A patch of exposed greasy side chains poses a problem of fit as well as chemistry: a binder must cover it closely while accommodating the polar and charged groups scattered around it. The site considered here is such a patch, formed by helices rich in leucine, isoleucine and phenylalanine. It belongs to 65-kDa microtubule-associated protein 5 from Malvoideae, and the sequence may represent just one domain. All structures and binding effects are computed, and none has been measured by experiment.

Target sequence: MTTLPPSLSPSTTLPPSLSPSRSQTTCASLLQELQIIWDEIGESDGERDNMLLELEQECLNIYRRKAEMTRKCKTDLHNSLAQFESEIAKMVSSLGEHSFSFSRVCSIFFSLSNIVIVMEL

The starting design is a 66-residue minibinder that lays two helices against the site.

Starting sequence: GLSDEEFDELLERLFRLIMAAFRKVAERTGNPEIVERLGEDAEEVKDELMRIREEHRERRRRRRAA

Folding the sequences together gives this model.
């Protein structure tokens, strides 16, 4: 089976193609094409390193954005549940003499927060 | 006190608020066991609110009879 996701760092070896028998285009195949072009134009090792570092930075930014978006989704869900809890507490409190009758409803709802805490997104 | 209609309206709004929260969680999980749990909890919330609704009606009947 294929290895874990590749790193594009200049100090990290790139794995062989992760998708054999598919489109010829992989990260590895594109890097091989780039090396061939660099050889053809005589690009210096310093410039090649600079371009590889720029590529690595762009890939890291993509991973950071995806991680941030995913974490934000979980955080937004937590914040939404906190708002629901506040609104539910206000409504139950406004019902006065019935407020203790809602203890089981509130218990069921608050267990939802525990589900979200352990949920993987 | 709240009339039967006013109390029912508050219960319905509360139920919709709770179901909206359950829906948000169900949309975010790919785990069918969690979805099934949420469905069971939703039915339990519904049943409990119906019992609370009947309790309110009974209390109002007793007050009118006094």
């Amino acid at each position: 089976m294929t290895t874990l996701p590749p790193s594009l760092s200049p100090s990290t070896t790139l794995p062989p193609s992760l998708s054999p028998s598919r489109s010829q285009t992989t990260c590895a195949s594109l890097l091989q094409e780039l090396q061939i072009i660099w050889d053809e134009i005589g690009e210096s090792d310093g410039e090649r390193d600079n371009m590889l570092l720029e590529l690595e930075q762009e890939c890291l930014n993509i991973y950071r954005r995806k991680a941030e978006m995913t974490r934000k989704c979980k955080t937004d869900l937590h914040n939404s549940l906190a708002q629901f809890e506040s609104e539910i507490a206000k409504m139950v409190s406004s019902l006065g003499e019935h407020s203790f009758s809602f203890s089981r409803v509130c218990s069921i709802f608050f267990s939802l927060s525990n589900i979200v805490i352990v949920m993987e997104l | 006190g709240l009339s039967d209609e006013e109390f029912d309206e508050l219960l319905e709004r509360l139920f919709r608020l709770i179901m909206a929260a359950f829906r948000k969680v169900a949309e975010r999980t790919g785990n069918p066991e969690i979805v099934e749990r949420l469905g069971e909890d939703a039915e339990e919330v519904k049943d409990e609110l119906m019992r609370i609704r009947e309790e309110h009606r009974e209390r109002r009947r007793r007050r009118r009879a006094a």

Each mutant changes a binder residue and is compared with the baseline, the best design so far, which is at first the starting design.

## Mutant 1: A20S

Were the binder to take on A20S, the predicted result would be no change in binding. Alanine in the first helix rests against target F84, and serine does the same. The contact apparently tolerates a small polar group.

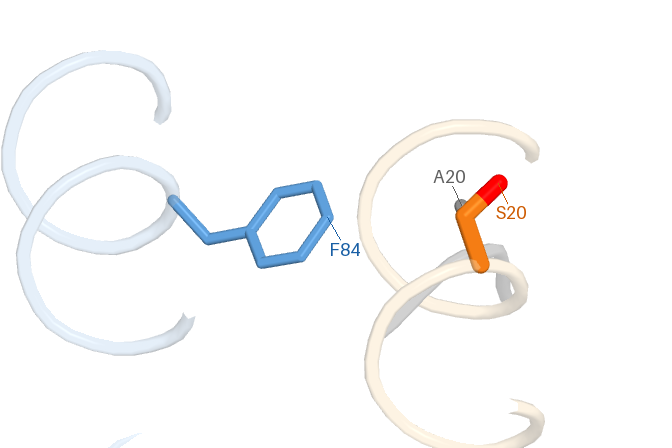
A20S beside target F84, with the old side chain in gray, the new one in orange and target residues in blue. The close-ups each come from a single predicted structure, whose polar contacts are dashed; the text goes by what most predictions agree on, which may be fewer bonds.

## Mutant 2: E44I

With E44I, the modelled association with the target seems to hold. This second-helix glutamate forms a salt bridge with target R104 and lies against I108. Isoleucine keeps only the I108 contact, so either the bridge is worth little or the greasier side chain makes up for it.

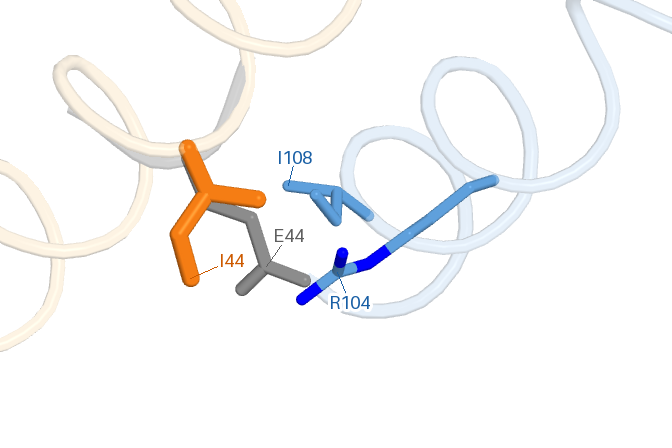
E44I with target R104 and I108.

## Mutant 3: R63N

Carrying R63N, the binder is expected to bind much as the baseline does. Arginine near the end of the second helix pairs with target E97, whereas asparagine finds no lasting partner. Salt bridges exposed to water often contribute little, which may apply here.

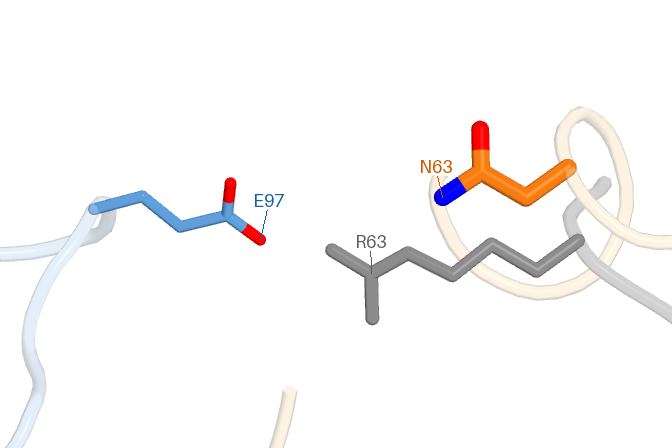
R63N with target E97.

## Mutant 4: R51I

With R51I installed, the design is predicted to be an equivalent binder. Neither arginine nor isoleucine at this second-helix position keeps in touch with the target. A hydrophobic group has little to offer when it has nothing to cover.

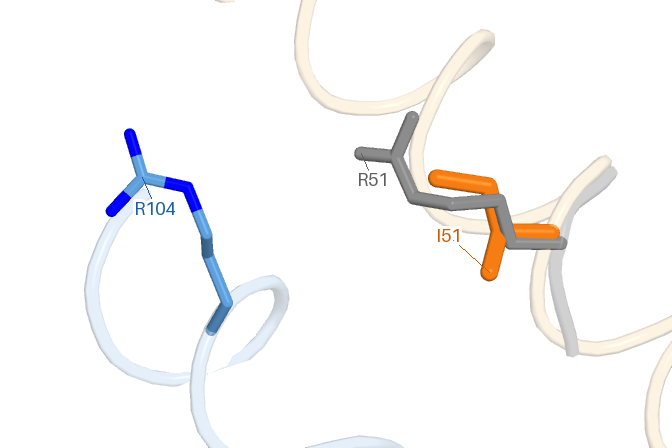
R51I with target R104.

## Mutant 5: R63H

Were the binder to take on R63H, computed binding would stay about the same. Histidine, like asparagine, gives up the salt bridge to target E97 and replaces it with nothing. Both substitutions suggest that this ion pair is dispensable.

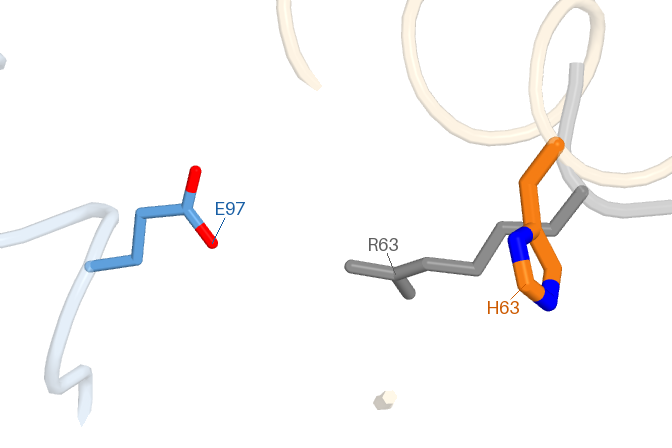
R63H with target E97.

## Mutant 6: L14R

With L14R, the predicted association deteriorates sharply. Leucine in the first helix nestles among target I88, M91 and F102. The arginine mutant cannot be placed reliably on the target, so its contacts are unknown. A likely cause is the cost of stripping water from a charge in such nonpolar surroundings.

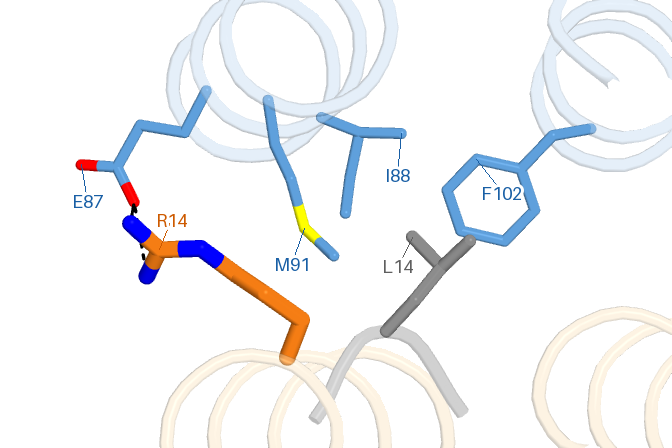
L14R with target E87, I88, M91 and F102.

## Mutant 7: R28F

Carrying R28F, the binder is predicted to be no different in strength from the baseline. Arginine late in the first helix lies along target C73 and L77. Phenylalanine keeps both and reaches K74, but covering more of this edge seems to earn nothing.

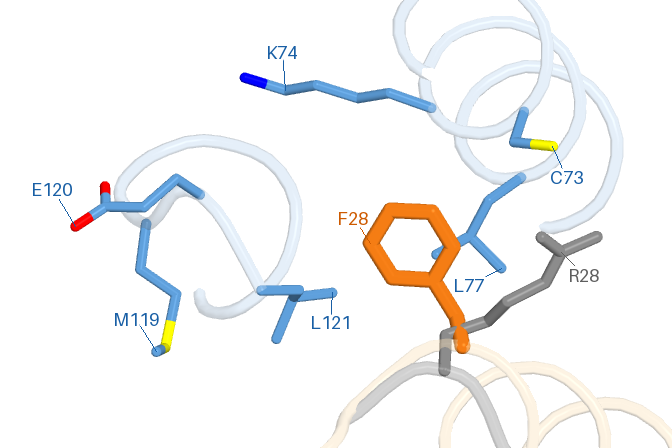
R28F with target C73, K74, L77 and the M119 to L121 stretch.

## Mutant 8: R59H

With R59H installed, the model gives an equivalent binder. This second-helix arginine leans on target H98 and hydrogen-bonds to it, while histidine merely grazes target E97. The hydrogen bond appears to matter little, perhaps because water can take its place.

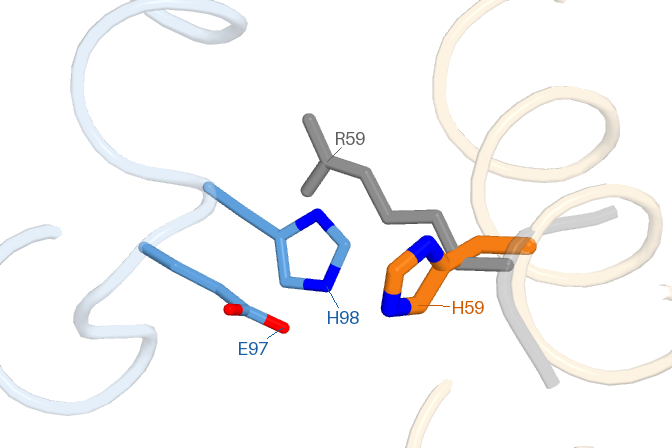
R59H with target E97 and H98.

## Mutant 9: A21F

Were the binder to take on A21F, the predicted result would be a loss of binding. Alanine in the first helix sits against target F84 and F109, as does the new ring. Meanwhile target L112 loses binder V25 and gains binder L38. This shuffling suggests that the extra bulk disturbs a close fit.

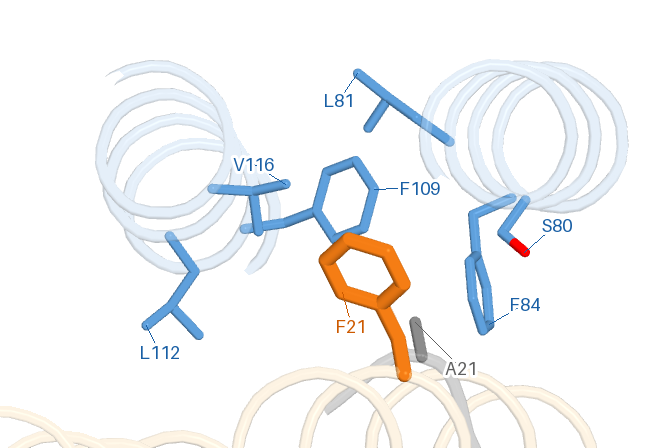
A21F among target S80, L81, F84, F109, L112 and V116.

## Mutant 10: H56Y

With H56Y, the computed association seems to hold. Tyrosine in the second helix lies against target H98 just as histidine does, so either ring appears to serve. Binder E55 loses its hydrogen bond to target S101 without evident cost.

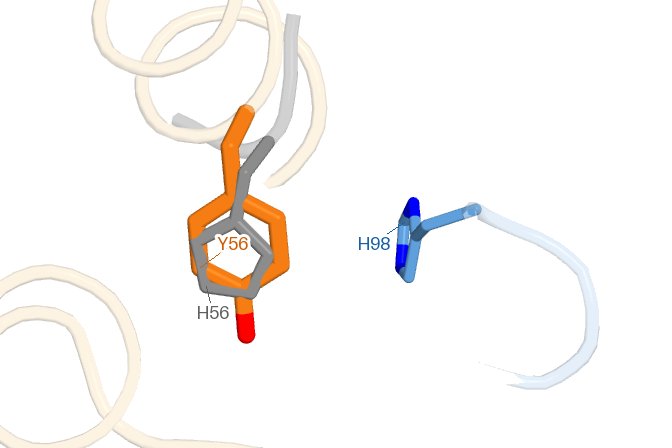
H56Y with target H98.

## Mutant 11: R59N

Carrying R59N, the binder probably matches the baseline in predicted strength. The shorter asparagine only brushes target H98, and the arginine's hydrogen bond is gone. As with histidine here, little seems to depend on that bond.

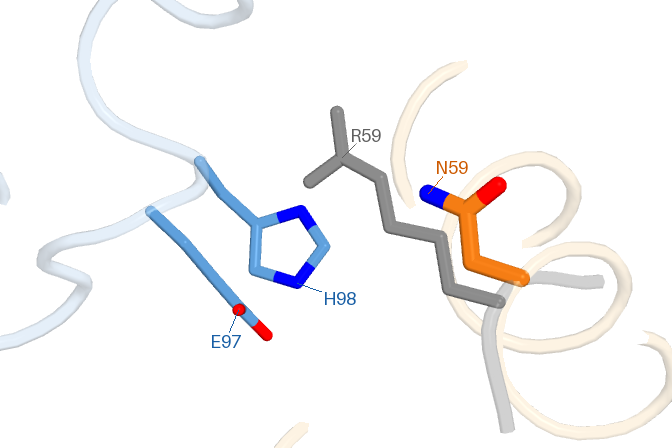
R59N with target E97 and H98.

## Mutant 12: A21M

With A21M installed, the design is expected to prove an inferior binder. Methionine keeps alanine's contacts with target F84 and F109 and adds L81 and L112, but binder I18 loses F109. A flexible chain and a rigid ring both fare worse than alanine, which points to size as the problem. Touching more residues need not mean fitting better.

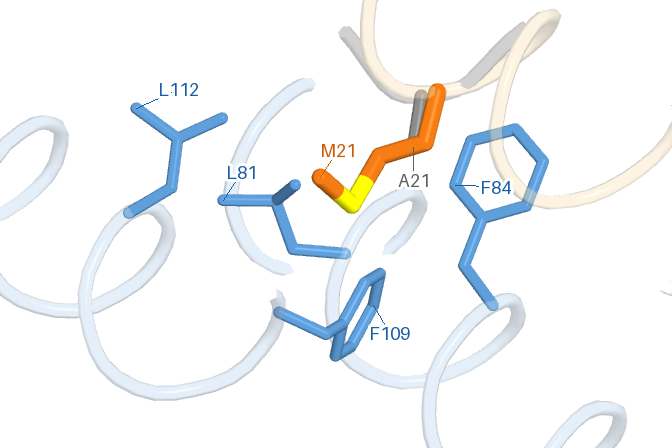
A21M among target L81, F84, F109 and L112.

## Mutant 13: I18K

Were the binder to take on I18K, the predicted result would be a large loss of binding. Isoleucine in the first helix fits against target I88 and F109, and with lysine no dependable bound structure emerges. As at position 14, the probable difficulty is a charge facing hydrophobic side chains.

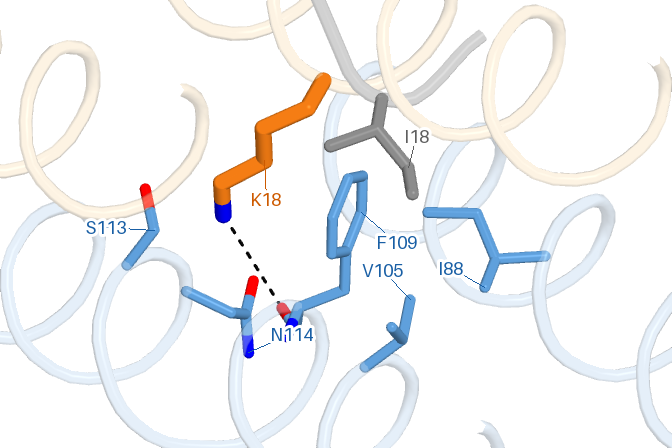
I18K with target I88, V105, F109, S113 and N114.

## Mutant 14: L17M

With L17M, the modelled association stays about level. Leucine in the first helix touches target F84, E87 and I88, and methionine retains these while extending to M91. The side chains are similar in size and greasiness, which may be why they are interchangeable.

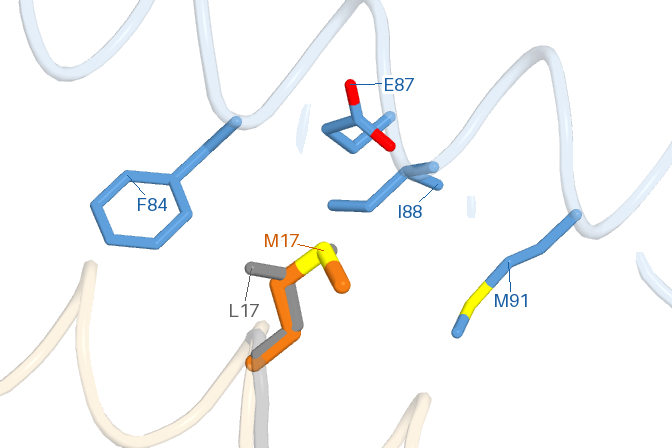
L17M with target F84, E87, I88 and M91.

## Mutant 15: D41A

Carrying D41A, the binder is predicted to be stronger than the baseline. Aspartate in the second helix presses against target I108, whereas alanine only skims I108 and L112. Elsewhere, binder F7, F22 and L38 gain contacts with target F102, F109 and L112 respectively, while binder V25, I34 and E44 lose theirs with target L112, I115 and I108.

Plausibly, removing a carboxylate from a greasy surface spares the cost of dehydrating it and lets the helices resettle. Alanine also favors helix formation. D41A is carried forward into the baseline.

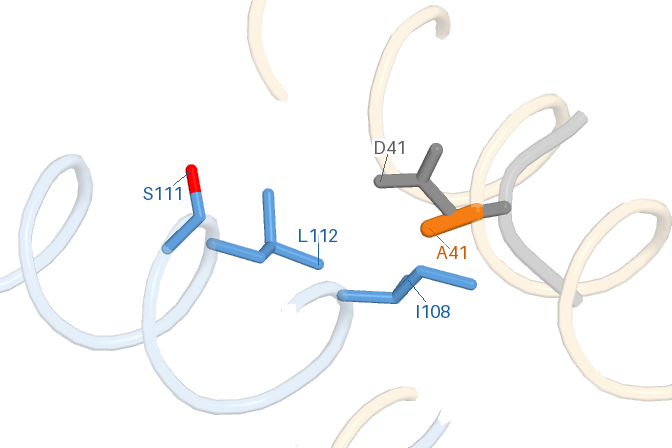
D41A with target I108, S111 and L112.

## Mutant 16: A21F with D41A in place

With A21F installed on the new baseline, the design is predicted to be a far inferior binder. The ring adds target L81 and S113 to alanine's partners, F84 and F109. Binder F7 and L10 gain target L95, and binder K24 hydrogen-bonds to target S80. However, binder I18, A20 and V25 lose target I88, F84 and L81 respectively. Bulk here again seems to pry neighbors away, and D41A does not rescue it.

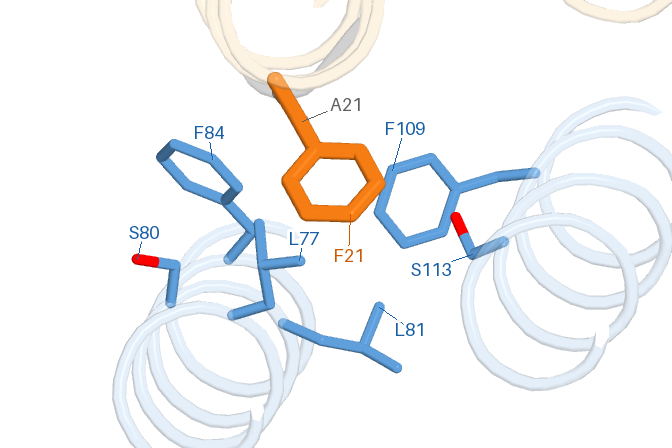
A21F among target L77, S80, L81, F84, F109 and S113.

## Mutant 17: E48K

Were the binder to take on E48K, predicted binding would fall steeply. In the current baseline, this second-helix glutamate lies against target R104 and V105 and forms a salt bridge with R104. The lysine mutant yields no trustworthy placement. Reversing the charge presumably turns attraction into repulsion, a harsher test than simply removing a bridge.

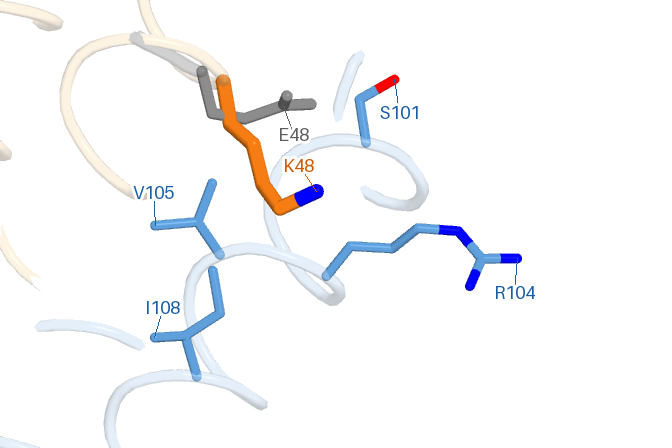
E48K with target S101, R104, V105 and I108.

## Mutant 18: L10F

With L10F, the computed association seems to improve. Leucine early in the first helix hardly reaches target M91 and L95. Phenylalanine settles against both and also meets F102, although binder K24 loosens from target S80. The larger ring probably fills hydrophobic space that leucine leaves open. L10F joins D41A in the baseline.

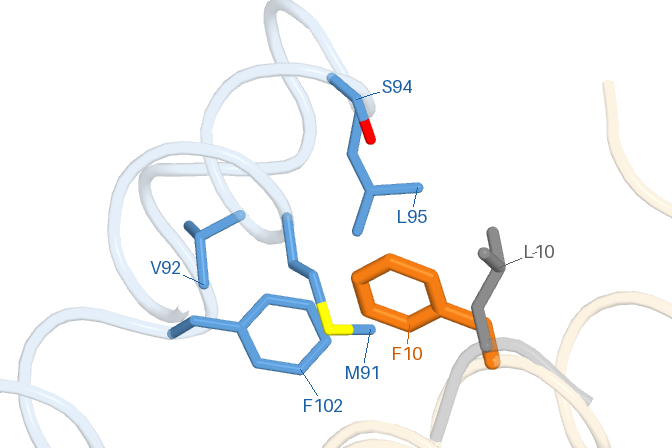
L10F with target M91, V92, S94, L95 and F102.

## Mutant 19: K24V

Carrying K24V, the binder is expected to be about as strong as the baseline. This first-helix lysine now only brushes target L77, S80 and F84, while valine rests on F84. The firmer contact brings no evident gain, for reasons the contacts do not reveal, and lysine stays.

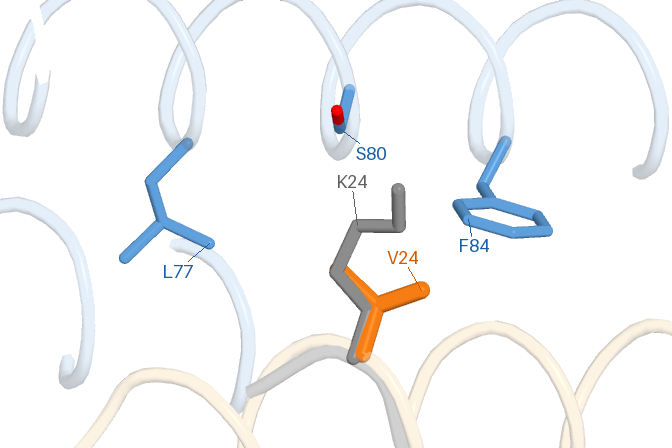
K24V with target L77, S80 and F84.

## What the target asks of a binder

The best design is L10F/D41A. It is predicted to bind far better than the starting design, and its interface is modelled with confidence.

Final sequence: GLSDEEFDEFLERLFRLIMAAFRKVAERTGNPEIVERLGEAAEEVKDELMRIREEHRERRRRRRAA

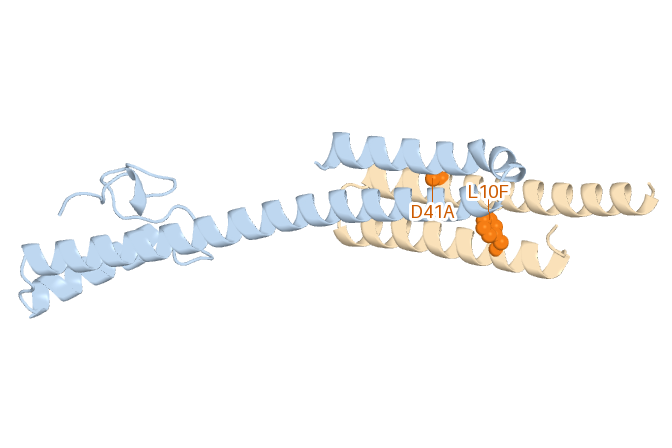
The whole final complex, with the target in pale blue, the binder in pale orange and the changed side chains of L10F/D41A as orange spheres.

The predictions favor a hydrophobic face whose side chains are sized to their places. Binder positions 14 and 18, around target I88, suit aliphatic residues such as leucine and isoleucine. Position 10 benefits from an aromatic ring reaching target M91, L95 and F102, whereas position 21, against target F84 and F109, does best with the small alanine. Position 17 accepts leucine or methionine. Binder F7, L11, F22, V25, L38, V45, L49 and I52 extend this face in the model, though none is tested by substitution.

On the second helix, the predictions favor alanine over aspartate at position 41, beside target I108, and glutamate over lysine at 48, opposite target R104. Binder positions 20, 24, 28, 44, 51, 56, 59 and 63 tolerate the changes tried without predicted gain. The things to avoid are positive charge at 14, 18 or 48 and bulk at 21.